Variants of a minibinder against a bacterial four helix bundle protein

The target was a four helix bundle protein from bacteria, or possibly one domain of it: MKKGYLSLDKLEVYQLSRELSKIAWEIYDTLDWKNKKIIGDQFITAADSVGANVAEGFGRFHYLDKVKFYFNARGSLLESRHWLEILNERKMVFSQAKKKFLRCYQNLRPALNGLIDSTMKAKENQPLP

The starting design was a minibinder of 63 residues: MLEQLRRELEAAAPGIDPDDLRFLQNAYAFIDRIRRKQGADSADYEFLVRYFERIFRLTIASQ

All structures and binding outcomes here were computed by a model, and none was measured in an assay.

The binder lay against the target with its second and third helices. In the middle, its A27, I31, L48, Y51 and I55 gathered around target F71. At one end, binder F30 rested among target L64, V67, M120, K123 and E124, and binder D44 paired with target K68. At the other, binder D17 and D20 formed salt bridges to target R109, with D20 also reaching target R74. Each variant was made from the best design so far, called the parent.

D19Y, D20Y, F30N and D44Y together yielded a binder predicted to grip the target far less firmly than the starting design. The model could not place it reliably, so its contacts were unknown. The mutations removed the acids that had paired with target R74, R109 and K68, along with the ring that had lain against target L64, V67 and M120. Any of these losses could have mattered.

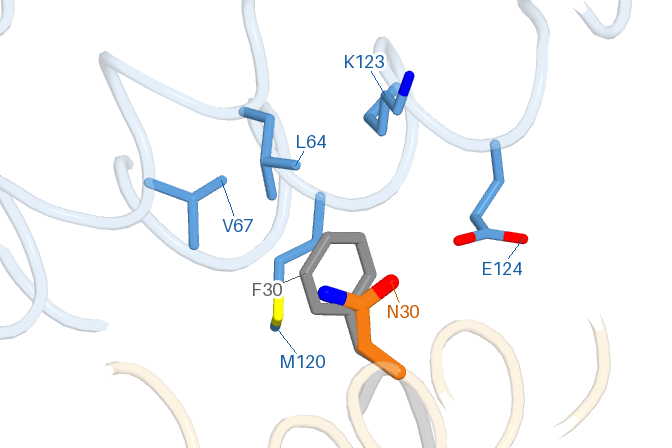
F30N with target L64, V67, M120, K123 and E124, showing the old side chain in gray, the new one in orange and target residues in blue. In every panel, a dashed line is a polar contact in that particular model; a bond that most other predictions lack is treated as absent in the text.

Next came D20Q, I31N, R33K and F47Y, which greatly worsened predicted binding. Again no dependable pose emerged. Binder position 20 gave up its charge opposite target R74 and R109, and a polar amide replaced the isoleucine beside target F71. Burying an amide without a partner is generally costly, but the mutations could not be judged separately. The parent stayed.

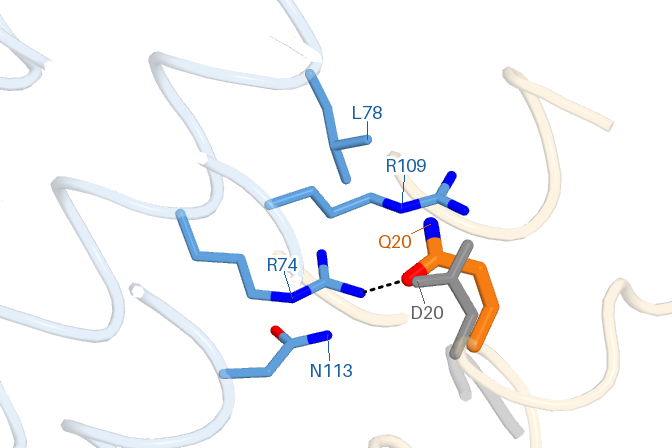
D20Q with target R74, L78, R109 and N113.

In the model, L58K rendered the binder less sticky toward the target, and it was dropped. The lysine on helix 3 still lay against target G75 and L78, as the leucine had. However, nearby binder R54 lost its salt bridge to target E79 and its contact with G75. A second positive charge one turn away may have displaced the arginine.

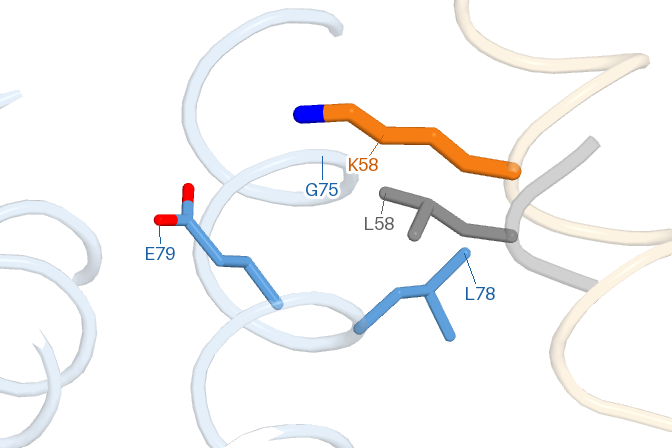
L58K with target G75, L78 and E79.

S62Q amounted to a large upgrade in predicted binding. Near the end of helix 3, the serine had only grazed target L78 and R81. The glutamine hydrogen bonded to the backbone of L78 and leaned on R81, so its extra length probably brought a polar group within reach of a partner. Binder I34 also gained contact with target L64, and binder I55 with target L78. This variant became the parent.

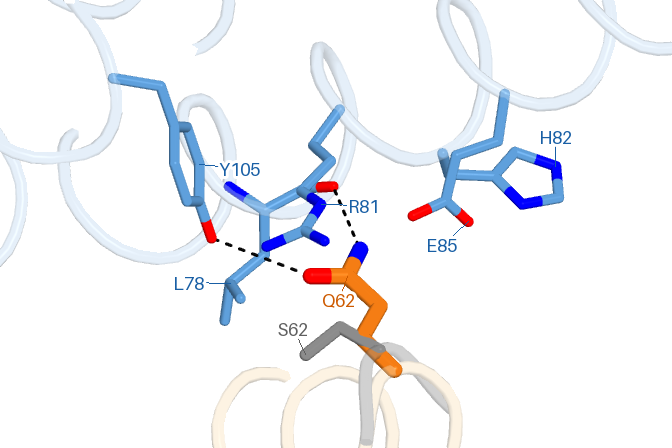
S62Q with target L78, R81, H82, E85 and Y105.

From what the model said, F30I likely diminished binding by a wide margin. The isoleucine on helix 2 touched target M120, K121 and E124, but no longer reached L64, V67 or K123. Binder A27 and I31 also came away from target F71. A shorter, branched side chain apparently could not span the two target helices as the ring had. The parent kept F30.

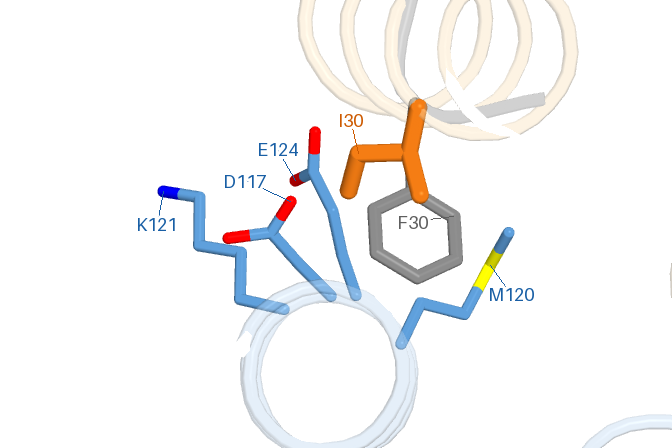
F30I with target D117, M120, K121 and E124.

F30W gave a binder expected to hold the target far less firmly than the parent did. Tryptophan kept the phenylalanine's partners and added a hydrogen bond to the backbone of target M120. Yet binder A27, I34 and D44 lost their packing against target F71, L64 and K68, respectively. The larger ring may have propped its neighbors away from the surface, and it was not adopted.

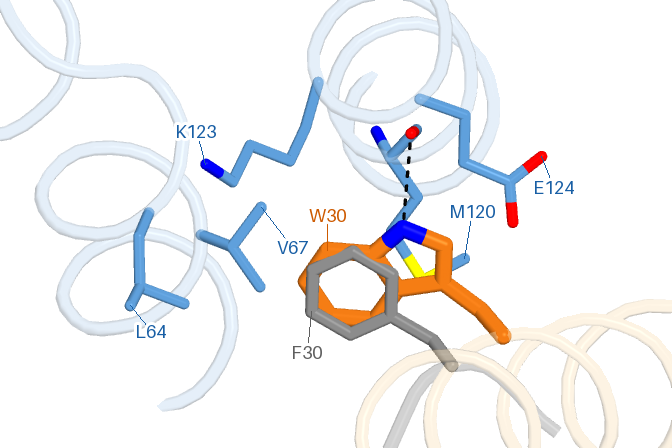
F30W with target L64, V67, M120, K123 and E124.

The next mutation was D44N, which tended to leave predicted binding alone. On helix 3, the asparagine stayed against target L64 and replaced the salt bridge to target K68 with a hydrogen bond. A neutral acceptor seemed to serve this lysine about as well as an acid. With nothing gained, D44 remained.

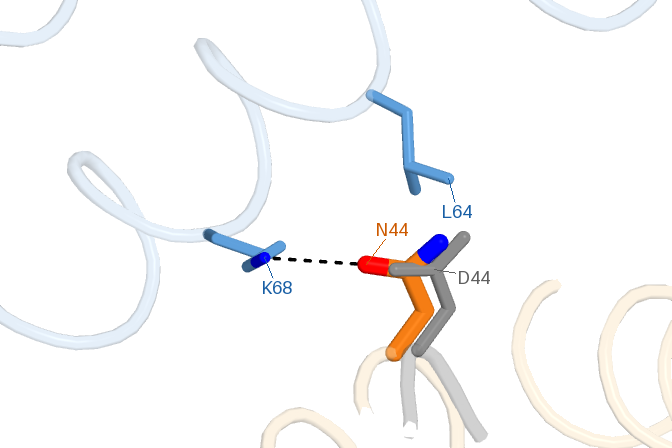
D44N with target L64 and K68.

I34A, Y51N, R54L and L58V together were a downgrade to modelled binding and were set aside. Binder A34 fell short of target L64, and binder N51 kept target F71 but lost N72. Leucine at binder position 54 made none of the arginine's contacts with target N72, G75 and E79, while binder V58 still touched target L78. The thinner coverage plausibly explained the decline, though no single mutation could be blamed.

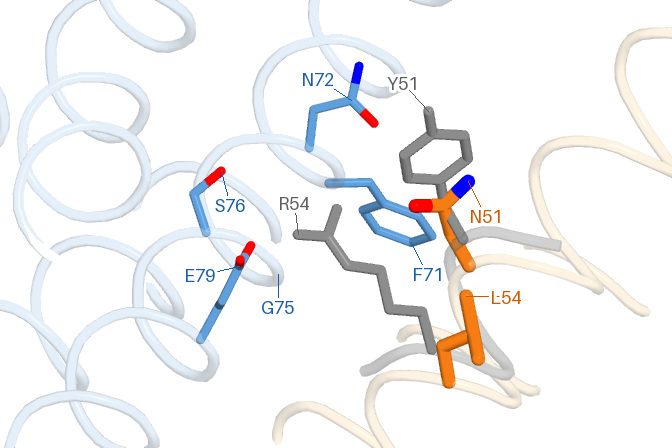
Y51N and R54L with target F71, N72, G75, S76 and E79.

According to the model, I31F likely weakened binding sharply. The new ring on helix 2 touched target F71, as the isoleucine had, but binder A27 lost that contact. Binder F30 also parted from target V67, and binder I34 from target L64. This suggested that there was too little room beside F71 for a ring at this position. The parent stood.

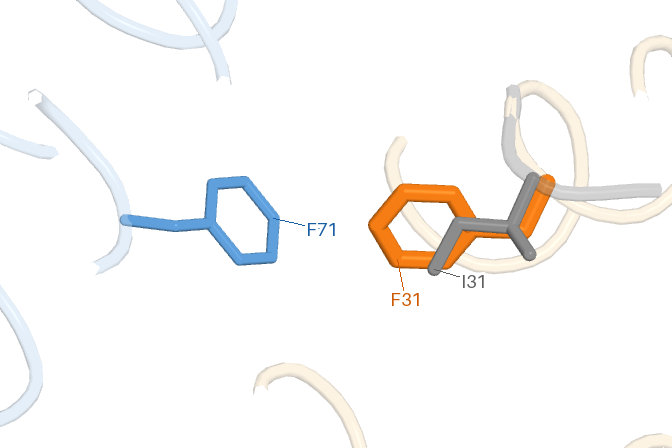
I31F with target F71.

Y51A produced a binder predicted to grip the target more firmly than the parent. The tyrosine on helix 3 had lain against target F71 and N72, and the alanine kept only F71. Around it, binder F47 picked up target N72, binder L48 reached target K68, and binder R54 traded a hydrogen bond to target N72 for one to S76. Removing the bulky ring may have let the helix settle more snugly. Y51A was carried forward with S62Q.

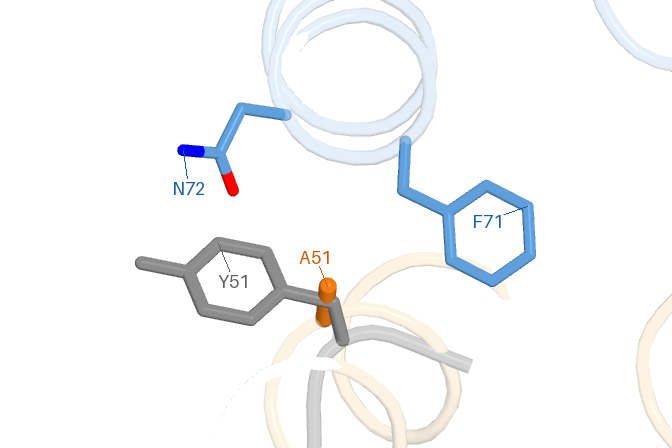
Y51A with target F71 and N72.

Then came Q25R, I31V, E46Q and F56L, which together improved predicted binding. Of these binder positions, only 31 touched the target consistently, and the smaller valine stayed against target F71. Binder D19 gained a hydrogen bond to target N113. The contacts did little to explain the gain, which could have come from an easier fit or from changes in the binder's charge or internal packing. All four mutations entered the parent.

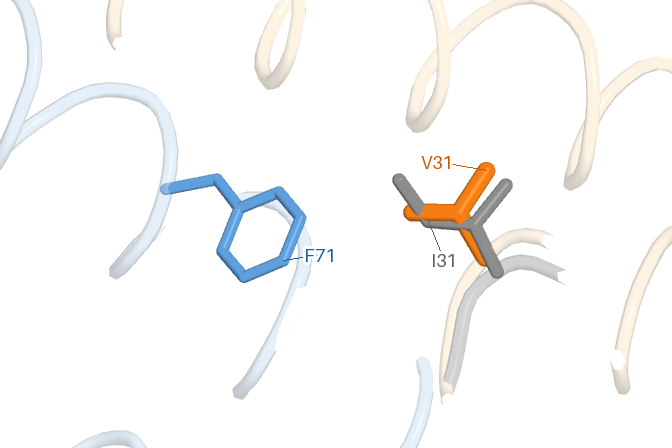
I31V with target F71.

As modelled, I55W left the binder about as sticky toward the target as before. The tryptophan on helix 3 kept target F71, R74 and L78, reached I116, and hydrogen bonded to the backbone of F71. Meanwhile binder D17, D19 and N26 lost their polar links to target R109, N113 and D117, respectively. The gains and losses may have cancelled, and I55 was retained.

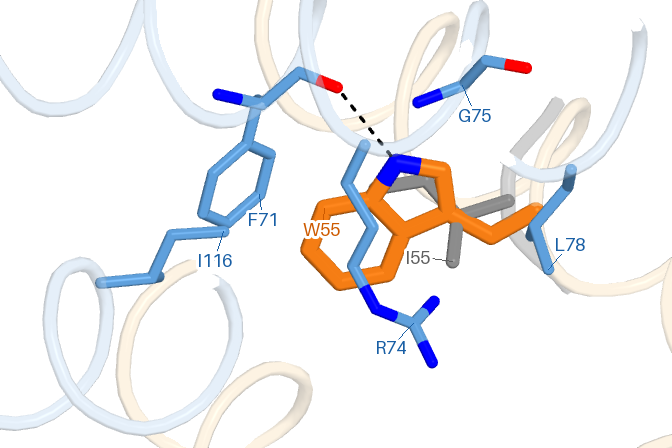
I55W with target F71, R74, G75, L78 and I116.

D20N was a neutral mutation for predicted binding. The aspartate, early in helix 2, had formed salt bridges with target R74 and R109 and a hydrogen bond with N113. The asparagine let go of R109 but hydrogen bonded to R74 and N113, which seemed sufficient, perhaps because binder D17 still paired with R109. The parent was unchanged.

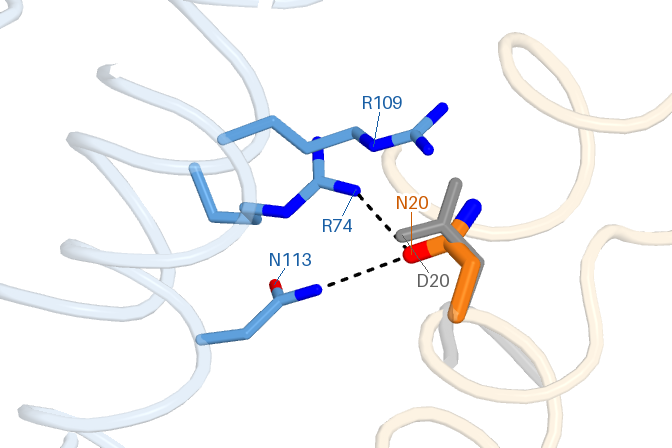
D20N with target R74, R109 and N113.

By the model's account, D20Y, F23V, L58V and T59R likely reduced binding severely. Binder Y20 hydrogen bonded to target R74 but made no salt bridges, and binder V23 kept target N113 while losing R74 and I116. Binder V58 held target L78 but not E79. The new binder R59 put a positive charge near target R109, which also lost its pairing with binder D17. Lost packing and repulsion probably both contributed, and the set was discarded.

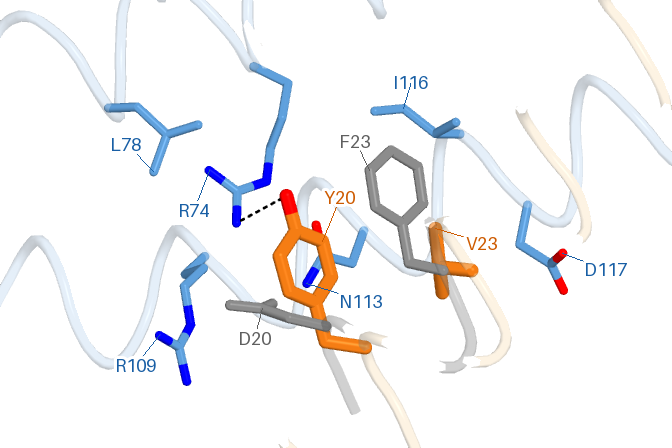
D20Y and F23V with target R74, L78, R109, N113, I116 and D117.

D19E yielded a binder expected to grip about as firmly as the parent. The longer acid on helix 2 only brushed target N113, where the aspartate had made a hydrogen bond, and binder R22 lost its salt bridge to target D117. Those polar contacts appeared to be worth little. D19 stayed.

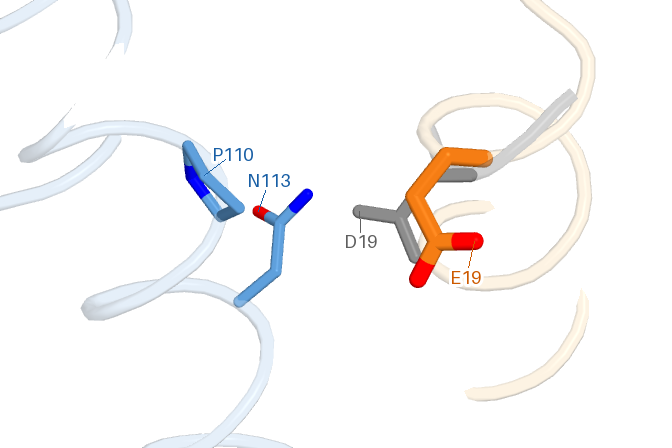
D19E with target P110 and N113.

The following variant combined F23Q, F30W, D44M and A51M, which made computed binding much worse. Binder Q23 lost target R74 but hydrogen bonded to D117, and binder M44 could not form the salt bridge to target K68. Binder W30 and M51 kept their predecessors' partners, yet binder V31 came off target F71. F30W had been damaging alone and was a reasonable suspect, though its share here was unknown. None was kept.

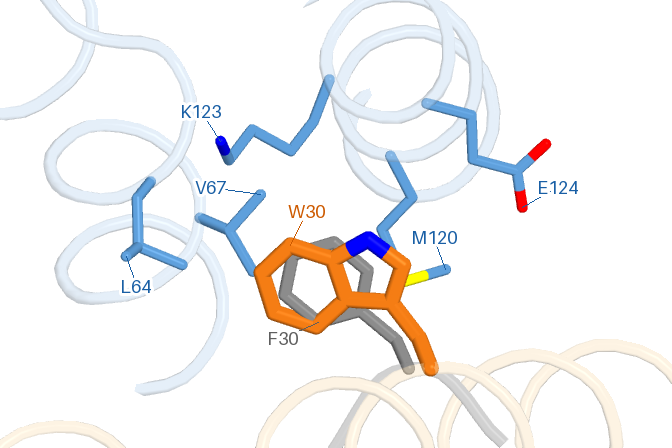
F30W with target L64, V67, M120, K123 and E124.

In the prediction, N26A made the binder neither noticeably more nor less sticky. The hydrogen bond from this helix 2 position to target D117 disappeared, as did the salt bridge from binder R22, and the alanine only skimmed target D117 and M120. Water may satisfy D117 about as well as the binder did. The parent kept N26.

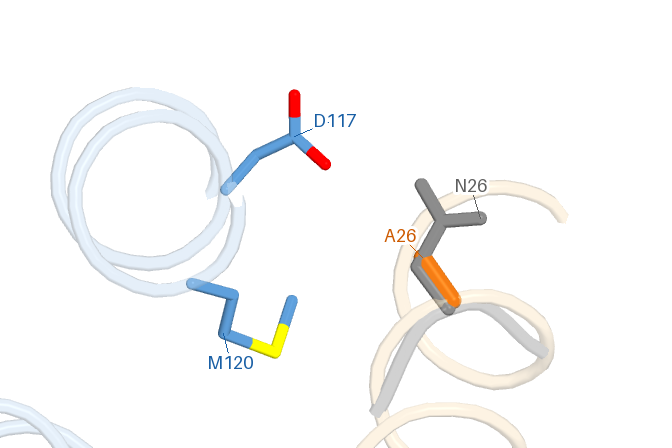
N26A with target D117 and M120.

F47D counted as a neutral change to modelled binding. The phenylalanine on helix 3 had rested on target K68 and N72. The aspartate gave up N72 but stayed against K68 and formed a salt bridge with it, so charge pairing may have made up for the lost packing. It was not carried forward.

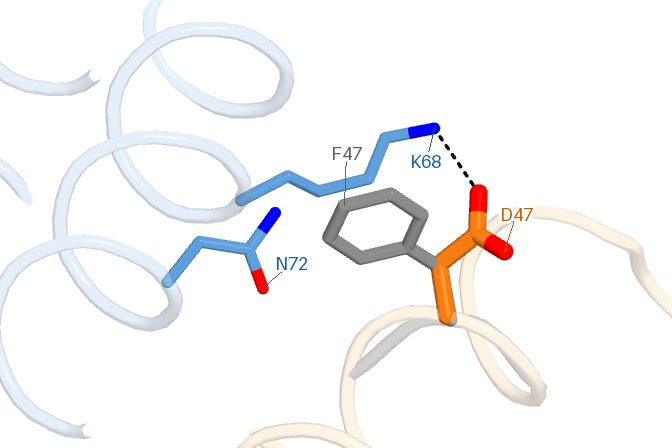
F47D with target K68 and N72.

From what the model said, F30V, R33N, I55A and Q62H likely diminished binding greatly, and the binder shifted on the target. Binder V30 touched only target M120 and E124, while binder N33 hydrogen bonded to E124. Binder A55 kept target F71 but lost R74 and L78. Binder H62 lay against target L78 and H82 without the glutamine's backbone hydrogen bond. Weakening both ends and the middle at once probably unseated the binder, and the parent stood.

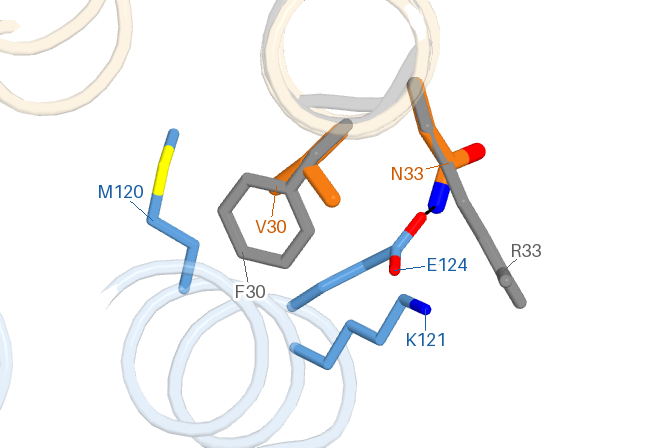
F30V and R33N with target M120, K121 and E124.

The best design carried Q25R, I31V, E46Q, Y51A, F56L and S62Q. It had a confidently modelled interface and was predicted to bind far better than the start. Its sequence was: MLEQLRRELEAAAPGIDPDDLRFLRNAYAFVDRIRRKQGADSADYQFLVRAFERILRLTIAQQ

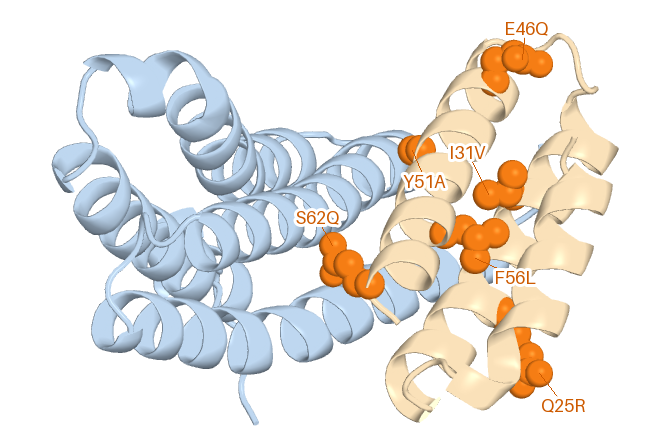
The final complex, with the target in pale blue, the binder in pale orange and the side chains that differ from the start as orange spheres.

Overall, the predictions favored a close hydrophobic fit around target F71, made by binder A27, V31, L48, A51 and I55. Alanine outperformed tyrosine at 51, and position 31 suited valine or isoleucine but not phenylalanine, whereas 55 had room for tryptophan. At one end, binder position 30 did best with phenylalanine against target L64, V67 and M120, and both a smaller and a larger replacement fared far worse. At the other, glutamine at binder position 62, long enough to reach the backbone of target L78, gave the largest single gain.

The predictions were more forgiving of the other polar contacts. Taken one at a time, binder positions 20 and 44 accepted an acid or asparagine opposite target R74 and K68, position 19 accepted either acid, 26 accepted alanine, and 47 accepted aspartate. They favored leucine over lysine at binder position 58 and, on the weaker evidence of combined mutations, keeping binder F23 and R54. They argued against extra bulk at 30, 31 or 51, against stripping several contacts at once and, more tentatively, against a positive charge beside target R109.